# Interface substitutions in an antibody Fv directed at an ANR family transcriptional regulator

The target is an ANR family transcriptional regulator from Pasteurellaceae.

Target sequence: MCKGRKMEMNYKELSGLAREVERAGDLSYAASVWHKAAGKAKKEANKQWAVRRAAFCERWCGRIEKEKNNDGAVVTTR

Starting Fv, with each chain numbered sequentially: VH: QITLKESGPTLVKPTQTLTLTCTVSGFSLTEYDVHWIRQPPGKALEWLGVIWPKGAKYYNAAFMSRLTITKDNSKNQVVLTMNNMDPVDTATYYCARIDEVTDTFAYWGQGTLVTVSS VL: DIQMTQSPSSLSASVGDRVTITCKASQDIRYYLAWYQQKPGKAPKLLIYDASNRYTGVPDRFSGSGYGTDFTFTISSLQPEDIATYFCQQYNSGPLTFGQGTKLEIK

A model of the two together, with the target as the first chain:
């Protein structure tokens, strides 16, 4: 029987996911995962790190379009 | 010890394609982005673009029609290709890496001057 | 794109003088502003990040301040080895953009 909220990811799981998404260049999604990680951080240093990474990712995503992928892949900044 | 070093031709004729290689050490291209930045003589630095660890590429719109950035993680090499060179593209070309503490360019190669001339 | 405009474009000062350089952003960049030193024939060297934080190993005579659009870089007591071009750079938004530089000479 499943009741209400499922097991939520902890800081280690969320920060690991955020790092992988950031390394993939999906900065909008990475920012959202870093914010969730910040909400789960128990150590202040981890919280500050996750907040800083989220802000870094957010600064890019408003100006960067995703790569147009074929043989001549191109990414634009808006 | 984190280092980046640019290599390639120093003289290119107009309309030719420039290819520059950034060789890195002290960090993995699977973990860190690498940027290309150029500086025309006596002028401001211009950010050209970046390649992310898993290969996503972001280019400055001013250059994107002529610019390609690629890499080979196993060779520790990031490659800049710029088509249809013109004398106004004469510049020192740098590769650089962002530092996660500062979130800006703490690590730079020495740069390589590329002259575009007949 | 965010335009970065520096003042002055060049200046000359004596050893021991206080030197001030300003940088203006064409739109709000909050505190995401860095200052670099570049000596002839060399790559830029990061001095200040986040408007006011000295990077590791940077002498105390270098400082920065500002928020939003108006930023100031100061050398409190100019030394002979400070001959260089200094420029600001914003990293609030892509594309990352740089000031045109201020060439500092010693009288």
């Amino acid at each position: 029987m499943c009741k209400g909220r499922k097991m939520e990811m902890n800081y280690k799981e969320l920060s690991g996911l955020a790092r992988e998404v950031e390394r993939a260049g999906d900065l909008s999604y990475a920012a959202s995962v870093w914010h969730k990680a910040a909400g789960k951080a128990k150590k202040e240093a981890n919280k500050q790190w996750a907040v800083r990474r989220a802000a870094f990712c957010e600064r890019w995503c408003g100006r960067i379009e995703k790569e147009k992928n074929n043989d001549g892949a191109v990414v634009t900044t808006r | 010890q984190i280092t980046l070093k640019e290599s390639g031709p120093t003289l290119v004729k107009p309309t030719q394609t420039l290819t520059l290689t950034c060789t890195v050490s002290g960090f993995s291209l699977t973990e860190y982005d690498v940027h290309w930045i150029r500086q025309p003589p006596g002028k401001a630095l211009e950010w050209l673009g970046v390649i992310w660890p898993k290969g996503a590429k972001y280019y400055n719109a001013a250059f994107m029609s002529r610019l390609t950035i690629t890499k080979d993680n196993s060779k520790n090499q990031v490659v800049l290709t710029m088509n249809n060179m013109d004398p106004v593209d004469t510049a020192t070309y740098y590769c650089a890496r962002i530092d996660e503490v500062t979130d800006t360019f703490a690590y730079w190669g020495q740069g390589t001057l590329v002259t575009v001339s007949s | 794109d965010i335009q970065m405009t520096q003042s002055p474009s060049s200046l000359s000062a004596s050893v021991g003088d206080r030197v001030t350089i300003t940088c203006k952003a064409s739109q709000d960049i909050r505190y995401y502003l860095a200052w670099y030193q570049q000596k002839p024939g060399k790559a830029p060297k990061l001095l200040i990040y986040d408007a006011s934080n000295r990077y590791t190993g940077v002498p105390d005579r270098f400082s920065g301040s500002g928020y939003g659009t108006d930023f100031t870089f100061t050398i409190s007591s100019l030394q002979p080895e400070d001959i260089a071009t200094y420029f600001c750079q914003q990293y609030n938004s892509g594309p990352l953009t740089f000031g045109q530089g201020t060439k500092l000479e010693i009288k």

All structures and binding effects described here are computed predictions, not experimental measurements.

## Heavy CDR-H2

The first mutant changes heavy tyrosine 59 to phenylalanine, at a CDR-H2 position that has no consistent contact with the target. Introducing this substitution leaves the predicted affinity about the same, and the starting design remains the incumbent, the best design so far. Heavy Phe59 only grazes target Arg63. The tyrosine hydroxyl, which is all that distinguishes the two residues, appears to contribute little.

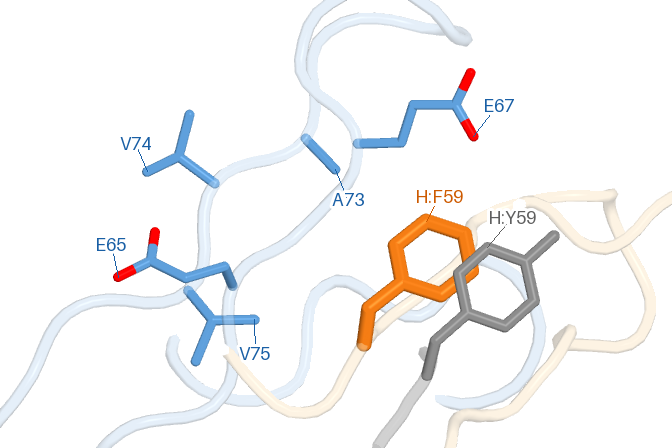
Heavy tyrosine 59 to phenylalanine, with the old side chain in gray, the new one in orange, and target residues including Ala73, Val74 and Val75 in blue. Only one of the repeated predictions is pictured each time, with dashes for its possible hydrogen bonds; the text goes by what most predictions agree on, which may be fewer bonds.

A mutant changing the same residue, heavy tyrosine 59 to valine, is built from the incumbent. It is predicted to be neither a stronger nor a weaker binder and is not retained. Heavy Val59 makes only glancing contact with target Val75 and Thr76. Since a small branched residue serves about as well as either ring, this side chain probably bears little of the interface.

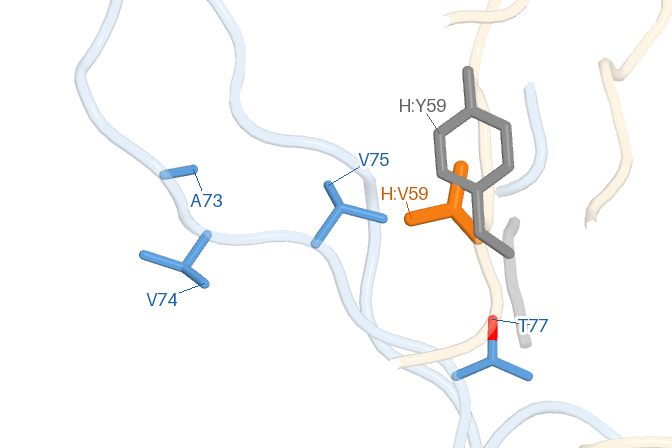
Heavy tyrosine 59 to valine, shown with target Ala73, Val74, Val75 and Thr77.

Heavy tryptophan 52 to phenylalanine is evaluated next. The tryptophan lies against target Gly25, Leu27 and Phe56. This mutant is predicted to bind far more weakly than the incumbent and is set aside. Its complex cannot be modelled reliably, so the new contacts are unknown. One possibility is that, with the neighbouring residues of the starting design, the smaller ring leaves too much of this nonpolar patch uncovered.

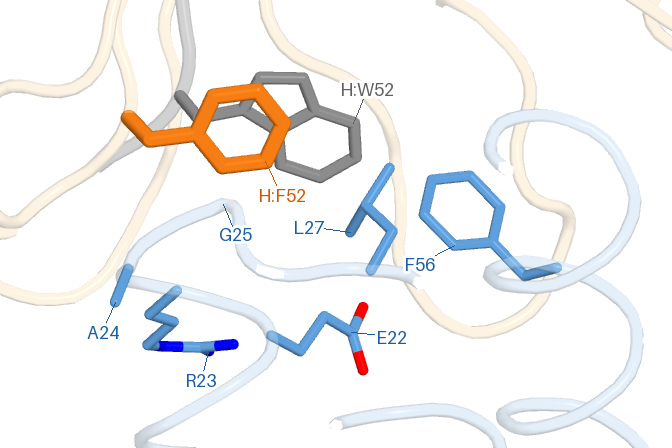
Heavy tryptophan 52 to phenylalanine, shown with target residues including Gly25, Leu27 and Phe56.

## The loops around target Phe56, Arg59 and Trp60

In CDR-L3, light asparagine 92 to phenylalanine replaces a residue that only brushes target Arg59. Introducing it lowers the predicted affinity, and the incumbent stands. No dependable placement on the target emerges, and the marginal contact of the asparagine does not explain the loss. A bulky nonpolar ring may be hard to accommodate in this part of the loop.

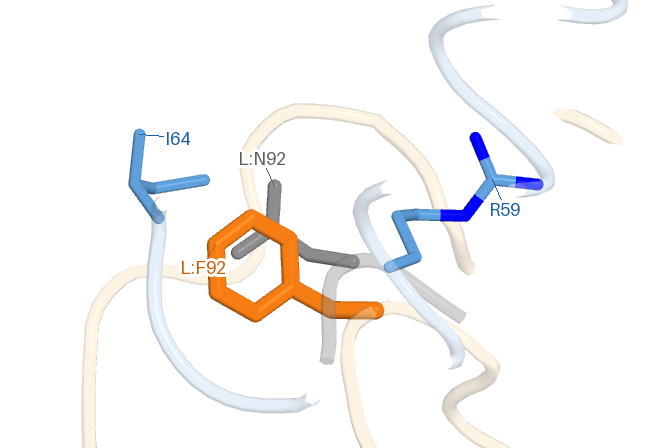
Light asparagine 92 to phenylalanine, shown with target Arg59 and Ile64.

The next mutant built from the incumbent changes heavy aspartate 33 to methionine, in CDR-H1, where the aspartate makes no lasting contact with the target. It is predicted to be a much stronger binder and becomes the incumbent. Heavy Met33 rests against target Phe56. Elsewhere, heavy Trp52 reaches target Ile64, heavy Glu100 gains a backbone hydrogen bond to target Arg53, and heavy Tyr58 meets target Arg63 while losing its hydrogen bond to the backbone of target Gly25. The likely benefit is that a flexible nonpolar side chain now covers an aromatic ring, replacing a charge that would be costly to shield from water.

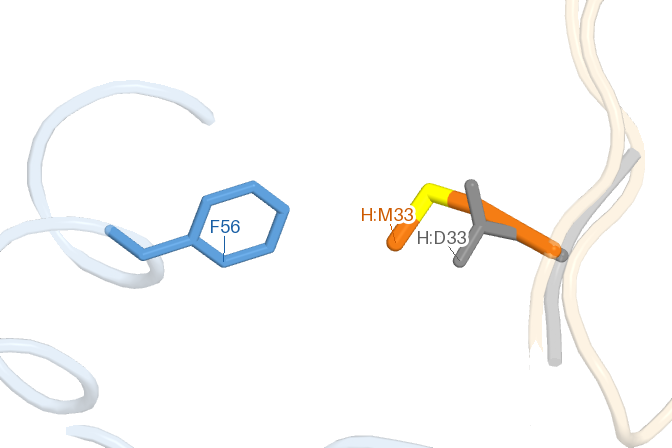
Heavy aspartate 33 to methionine, shown with target Phe56.

Heavy aspartate 103 to isoleucine is evaluated in CDR-H3. This aspartate forms salt bridges with target Arg52, Arg53 and Arg59 and also contacts target Phe56. The mutant is predicted to bind far more weakly than the incumbent, so heavy Asp103 stays. No reliable bound structure is obtained, but isoleucine cannot form salt bridges. The arginine cluster is probably left without its central countercharge, a loss that nonpolar contact with target Phe56 would be unlikely to repay.

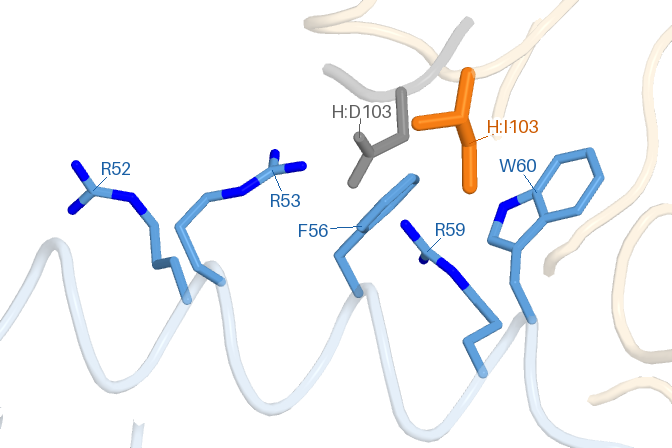
Heavy aspartate 103 to isoleucine, shown with target Arg52, Arg53, Phe56, Arg59 and Trp60.

Light glycine 94 to proline alters a CDR-L3 residue in marginal contact with target Arg63. Introducing the proline raises the predicted affinity, and it is carried forward alongside heavy Met33. Light Pro94 sits against target Trp60, while a backbone hydrogen bond between heavy Thr30 and target Arg23 is lost. The proline ring offers the indole a nonpolar surface that glycine lacks, and it may also stiffen the loop in a suitable shape.

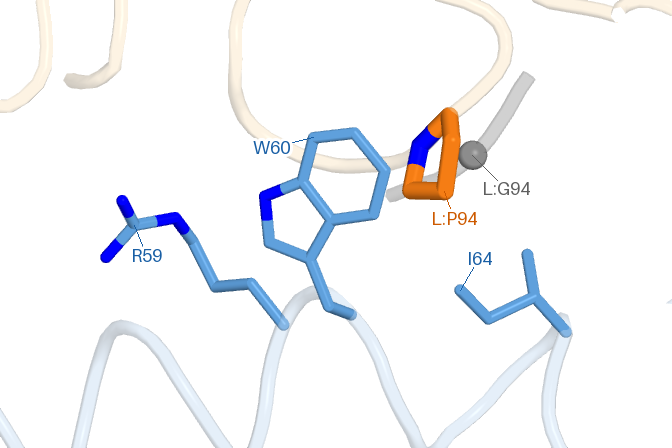
Light glycine 94 to proline, shown with target Arg59, Trp60 and Ile64.

## Heavy CDR-H2 and the CDR3 loops

A mutant changing heavy tyrosine 58 to phenylalanine is built from the incumbent, in whose model the tyrosine contacts target Trp60 and Thr76. Its predicted binding is neither stronger nor weaker, and the tyrosine is kept. Heavy Phe58 lies instead against target Arg63 and Ile64. The ring seems able to find comparable packing without its hydroxyl.

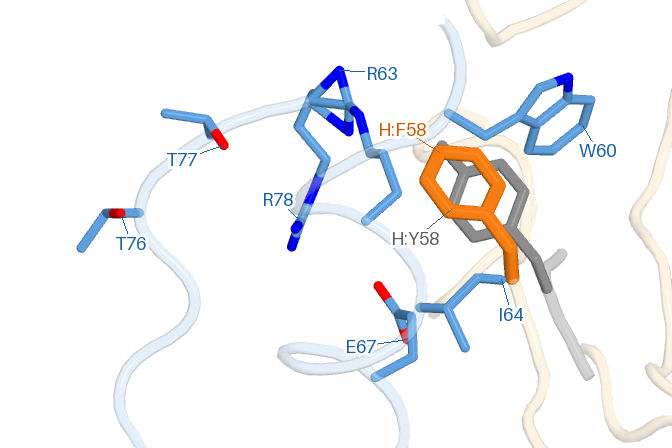
Heavy tyrosine 58 to phenylalanine, shown with target residues including Trp60, Arg63, Ile64 and Thr76.

Three substitutions are evaluated together: heavy lysine 54 to phenylalanine, heavy tyrosine 58 to arginine and heavy threonine 102 to valine. Heavy Lys54 forms a salt bridge with target Glu20, lies along target Arg23 and Ala24, and shares a main-chain hydrogen bond with that arginine. Heavy Tyr58 contacts target Trp60 and Thr76, and heavy Thr102 has a backbone hydrogen bond to target Arg52. The mutant is predicted to bind about as strongly as the incumbent and is not adopted.

Heavy Phe54 gives up the salt bridge but still touches the same target residues, heavy Arg58 contacts target Val74, and the backbone hydrogen bonds at heavy positions 54 and 102 persist. Heavy Glu31 loses contact with target Arg23, and heavy Asp103 loses its salt bridge to target Arg59. The preserved backbone bonds may explain the tolerance, although individual gains and losses could also cancel.

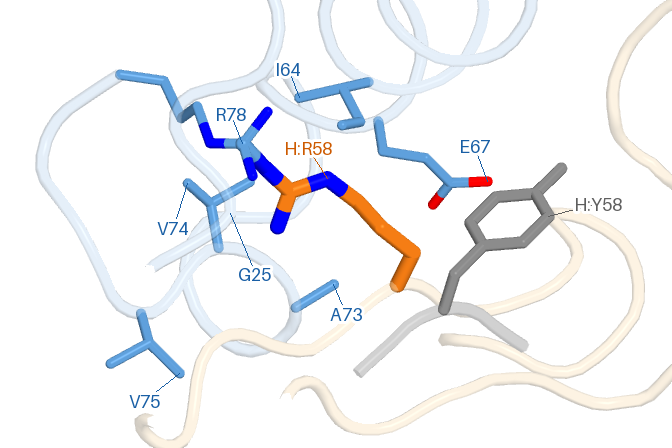
Heavy tyrosine 58 to arginine, shown with target residues including Gly25, Ile64, Glu67 and Val74.

Another mutant combines heavy tryptophan 52 to phenylalanine, heavy valine 101 to tryptophan and light serine 93 to glycine. In the incumbent, heavy Trp52 donates a hydrogen bond to the backbone of target Glu22 and contacts target Arg23, Gly25, Leu27 and Trp60. Heavy Val101 has a backbone hydrogen bond to target Arg52, and light Ser93 rests on target Arg63. Introducing the three together raises the predicted affinity, and this mutant becomes the incumbent.

Heavy Phe52 keeps contact with target Gly25 and Leu27, while heavy Trp101 retains the backbone bond and adds packing against target Trp49. Light Gly93 only skims target Arg59 and Arg63, and heavy Tyr58 regains its hydrogen bond to the backbone of target Gly25. The new aromatic contact is a plausible contributor, but the gain cannot be assigned to any one substitution. Heavy Phe52 was strongly unfavorable alone in the starting design, so its effect appears to depend on context. Heavy Met33, which now covers target Phe56, may make the larger ring less necessary, or the accompanying substitutions may outweigh a remaining cost.

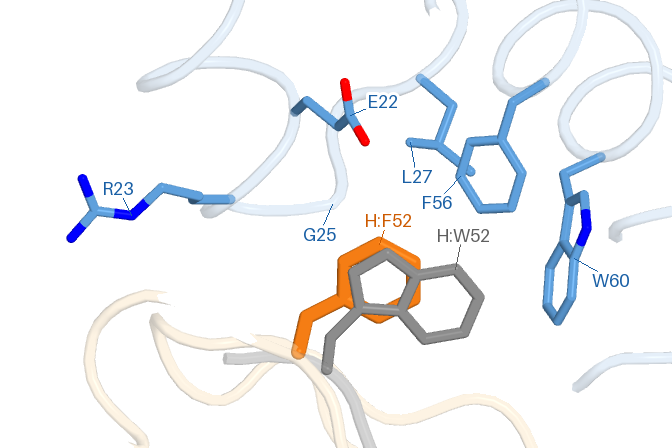
Heavy tryptophan 52 to phenylalanine, shown with target Glu22, Arg23, Gly25, Leu27, Phe56 and Trp60.

From this incumbent, a mutant is built with heavy tyrosine 58 to phenylalanine, light asparagine 92 to glutamate and light glycine 93 to aspartate. Besides its bond to target Gly25, heavy Tyr58 contacts target Trp60, Ile64 and Val74. Both light residues graze target Arg59, and light Gly93 also grazes target Arg63. The mutant is predicted to be neither the stronger nor the weaker binder, and the incumbent is kept.

Heavy Phe58 loses the hydrogen bond and lies against target Trp60, Ile64 and Val75. Light Glu92 still scarcely reaches target Arg59, but salt bridges appear between light Asp93 and target Arg63 and between heavy Glu31 and target Arg23. These charge pairs may do little more than repay the cost of displacing water and losing the tyrosine's bond.

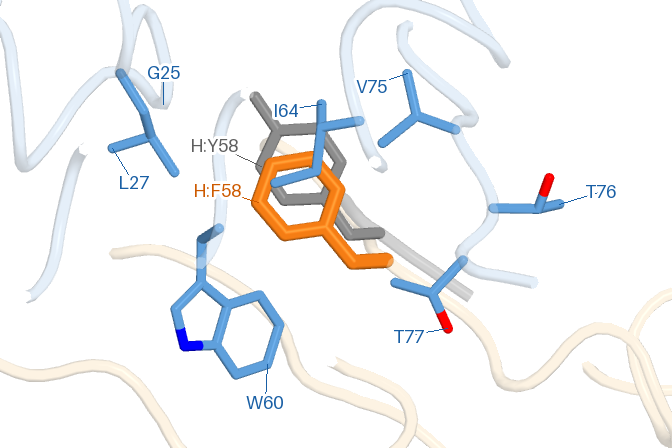
Heavy tyrosine 58 to phenylalanine, shown with target residues including Gly25, Trp60, Ile64 and Val75.

## CDR-L1 and CDR-H3 beside target Arg59 and Trp49

Light tyrosine 32 to aspartate is evaluated in CDR-L1, where the ring lies against target Arg59. This mutant is expected to bind about as strongly as the incumbent and is not carried forward. Light Asp32 forms a salt bridge with the same arginine. Arginine can pair with either an aromatic face or a carboxylate, and here the two seem to be of similar value.

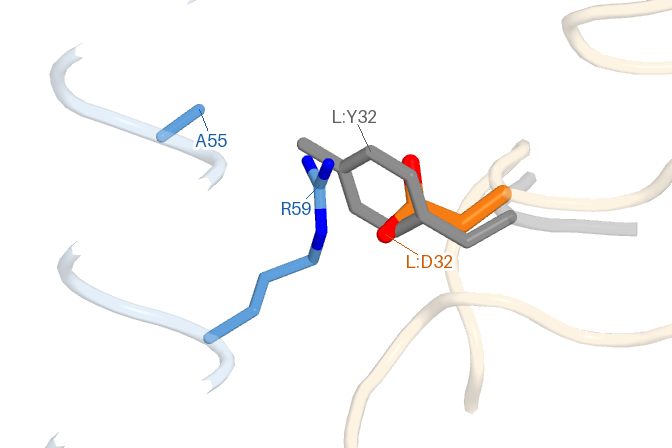
Light tyrosine 32 to aspartate, shown with target Ala55 and Arg59.

Light arginine 30 to glycine removes a side chain in slight contact with target Arg59. Introducing it maintains the predicted affinity, and the incumbent is unchanged. Light Gly30 has no persistent contact with the target, while light Tyr32 gains a hydrogen bond to target Arg59. Light Arg30 is probably too peripheral for its bulk or its like charge to matter much.

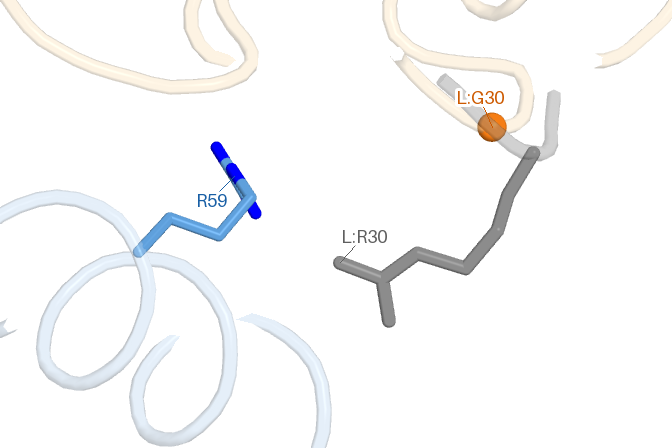
Light arginine 30 to glycine, shown with target Arg59.

A mutant changing heavy tryptophan 101 to tyrosine is built from the incumbent, where the tryptophan contacts target Trp49 and has a backbone hydrogen bond to target Arg52. It is computed to bind neither more nor less strongly, so the tryptophan stays. Heavy Tyr101 preserves these interactions. Elsewhere, light Tyr32 gains a hydrogen bond to target Arg59, and heavy Tyr58 loses contact with target Trp60. Either aromatic side chain appears to cover target Trp49 adequately.

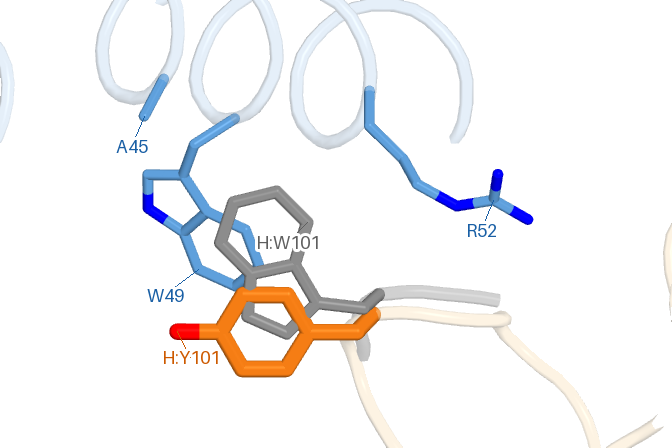
Heavy tryptophan 101 to tyrosine, shown with target Ala45, Trp49 and Arg52.

Light tyrosine 32 to phenylalanine removes the hydroxyl from the ring resting on target Arg59. On evaluation, this mutant is predicted to bind about as strongly as the incumbent, which is retained. Light Phe32 lies against the same arginine, suggesting that the hydroxyl is dispensable as long as the position offers a ring or an opposite charge.

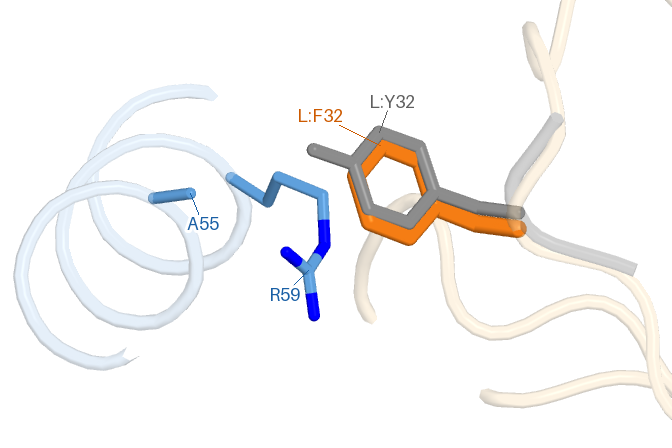
Light tyrosine 32 to phenylalanine, shown with target Ala55 and Arg59.

## The interface as a whole

The best design overall carries heavy aspartate 33 to methionine, heavy tryptophan 52 to phenylalanine, heavy valine 101 to tryptophan, light serine 93 to glycine and light glycine 94 to proline. It is predicted to bind far more strongly than the starting design, and its interface is modelled with confidence.

Its sequence is: VH: QITLKESGPTLVKPTQTLTLTCTVSGFSLTEYMVHWIRQPPGKALEWLGVIFPKGAKYYNAAFMSRLTITKDNSKNQVVLTMNNMDPVDTATYYCARIDEWTDTFAYWGQGTLVTVSS VL: DIQMTQSPSSLSASVGDRVTITCKASQDIRYYLAWYQQKPGKAPKLLIYDASNRYTGVPDRFSGSGYGTDFTFTISSLQPEDIATYFCQQYNGPPLTFGQGTKLEIK

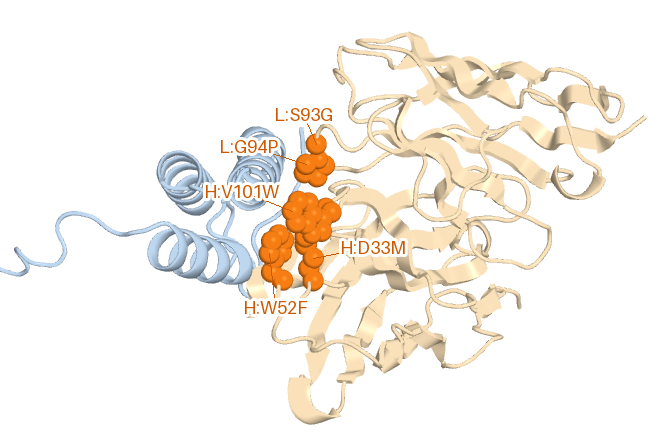
The whole final complex, with the target in pale blue, the binder in pale orange, and the side chains that differ from the start as orange spheres.

The predictions favor nonpolar cover for target Phe56 and Trp60, together with a countercharge for the adjacent arginines. Heavy Met33 on target Phe56 and light Pro94 on target Trp60 are each supported by a single substitution. Heavy His35, Trp47, Val50 and Tyr58 and light Leu96 also surround that tryptophan. Heavy Asp103 supplies the negative charge for target Arg52, Arg53 and Arg59. The contrast between heavy positions 33 and 103 suggests that an aspartate near this aromatic surface is worth keeping when it has positive partners, and worth replacing when it has none.

At heavy position 101, tryptophan and tyrosine serve about equally against target Trp49, although their advantage over valine is not isolated. Heavy position 52 places a ring against target Gly25 and Leu27, with phenylalanine faring well only alongside other substitutions. Heavy positions 58 and 59 and light positions 30 and 32 tolerate the replacements tried, and mutants with new light-chain salt bridges to target Arg59 or Arg63 bring no predicted gain. The predictions argue against replacing heavy Asp103 with a nonpolar residue, placing a bulky ring at light position 92, or shrinking heavy Trp52 in an otherwise unchanged starting design.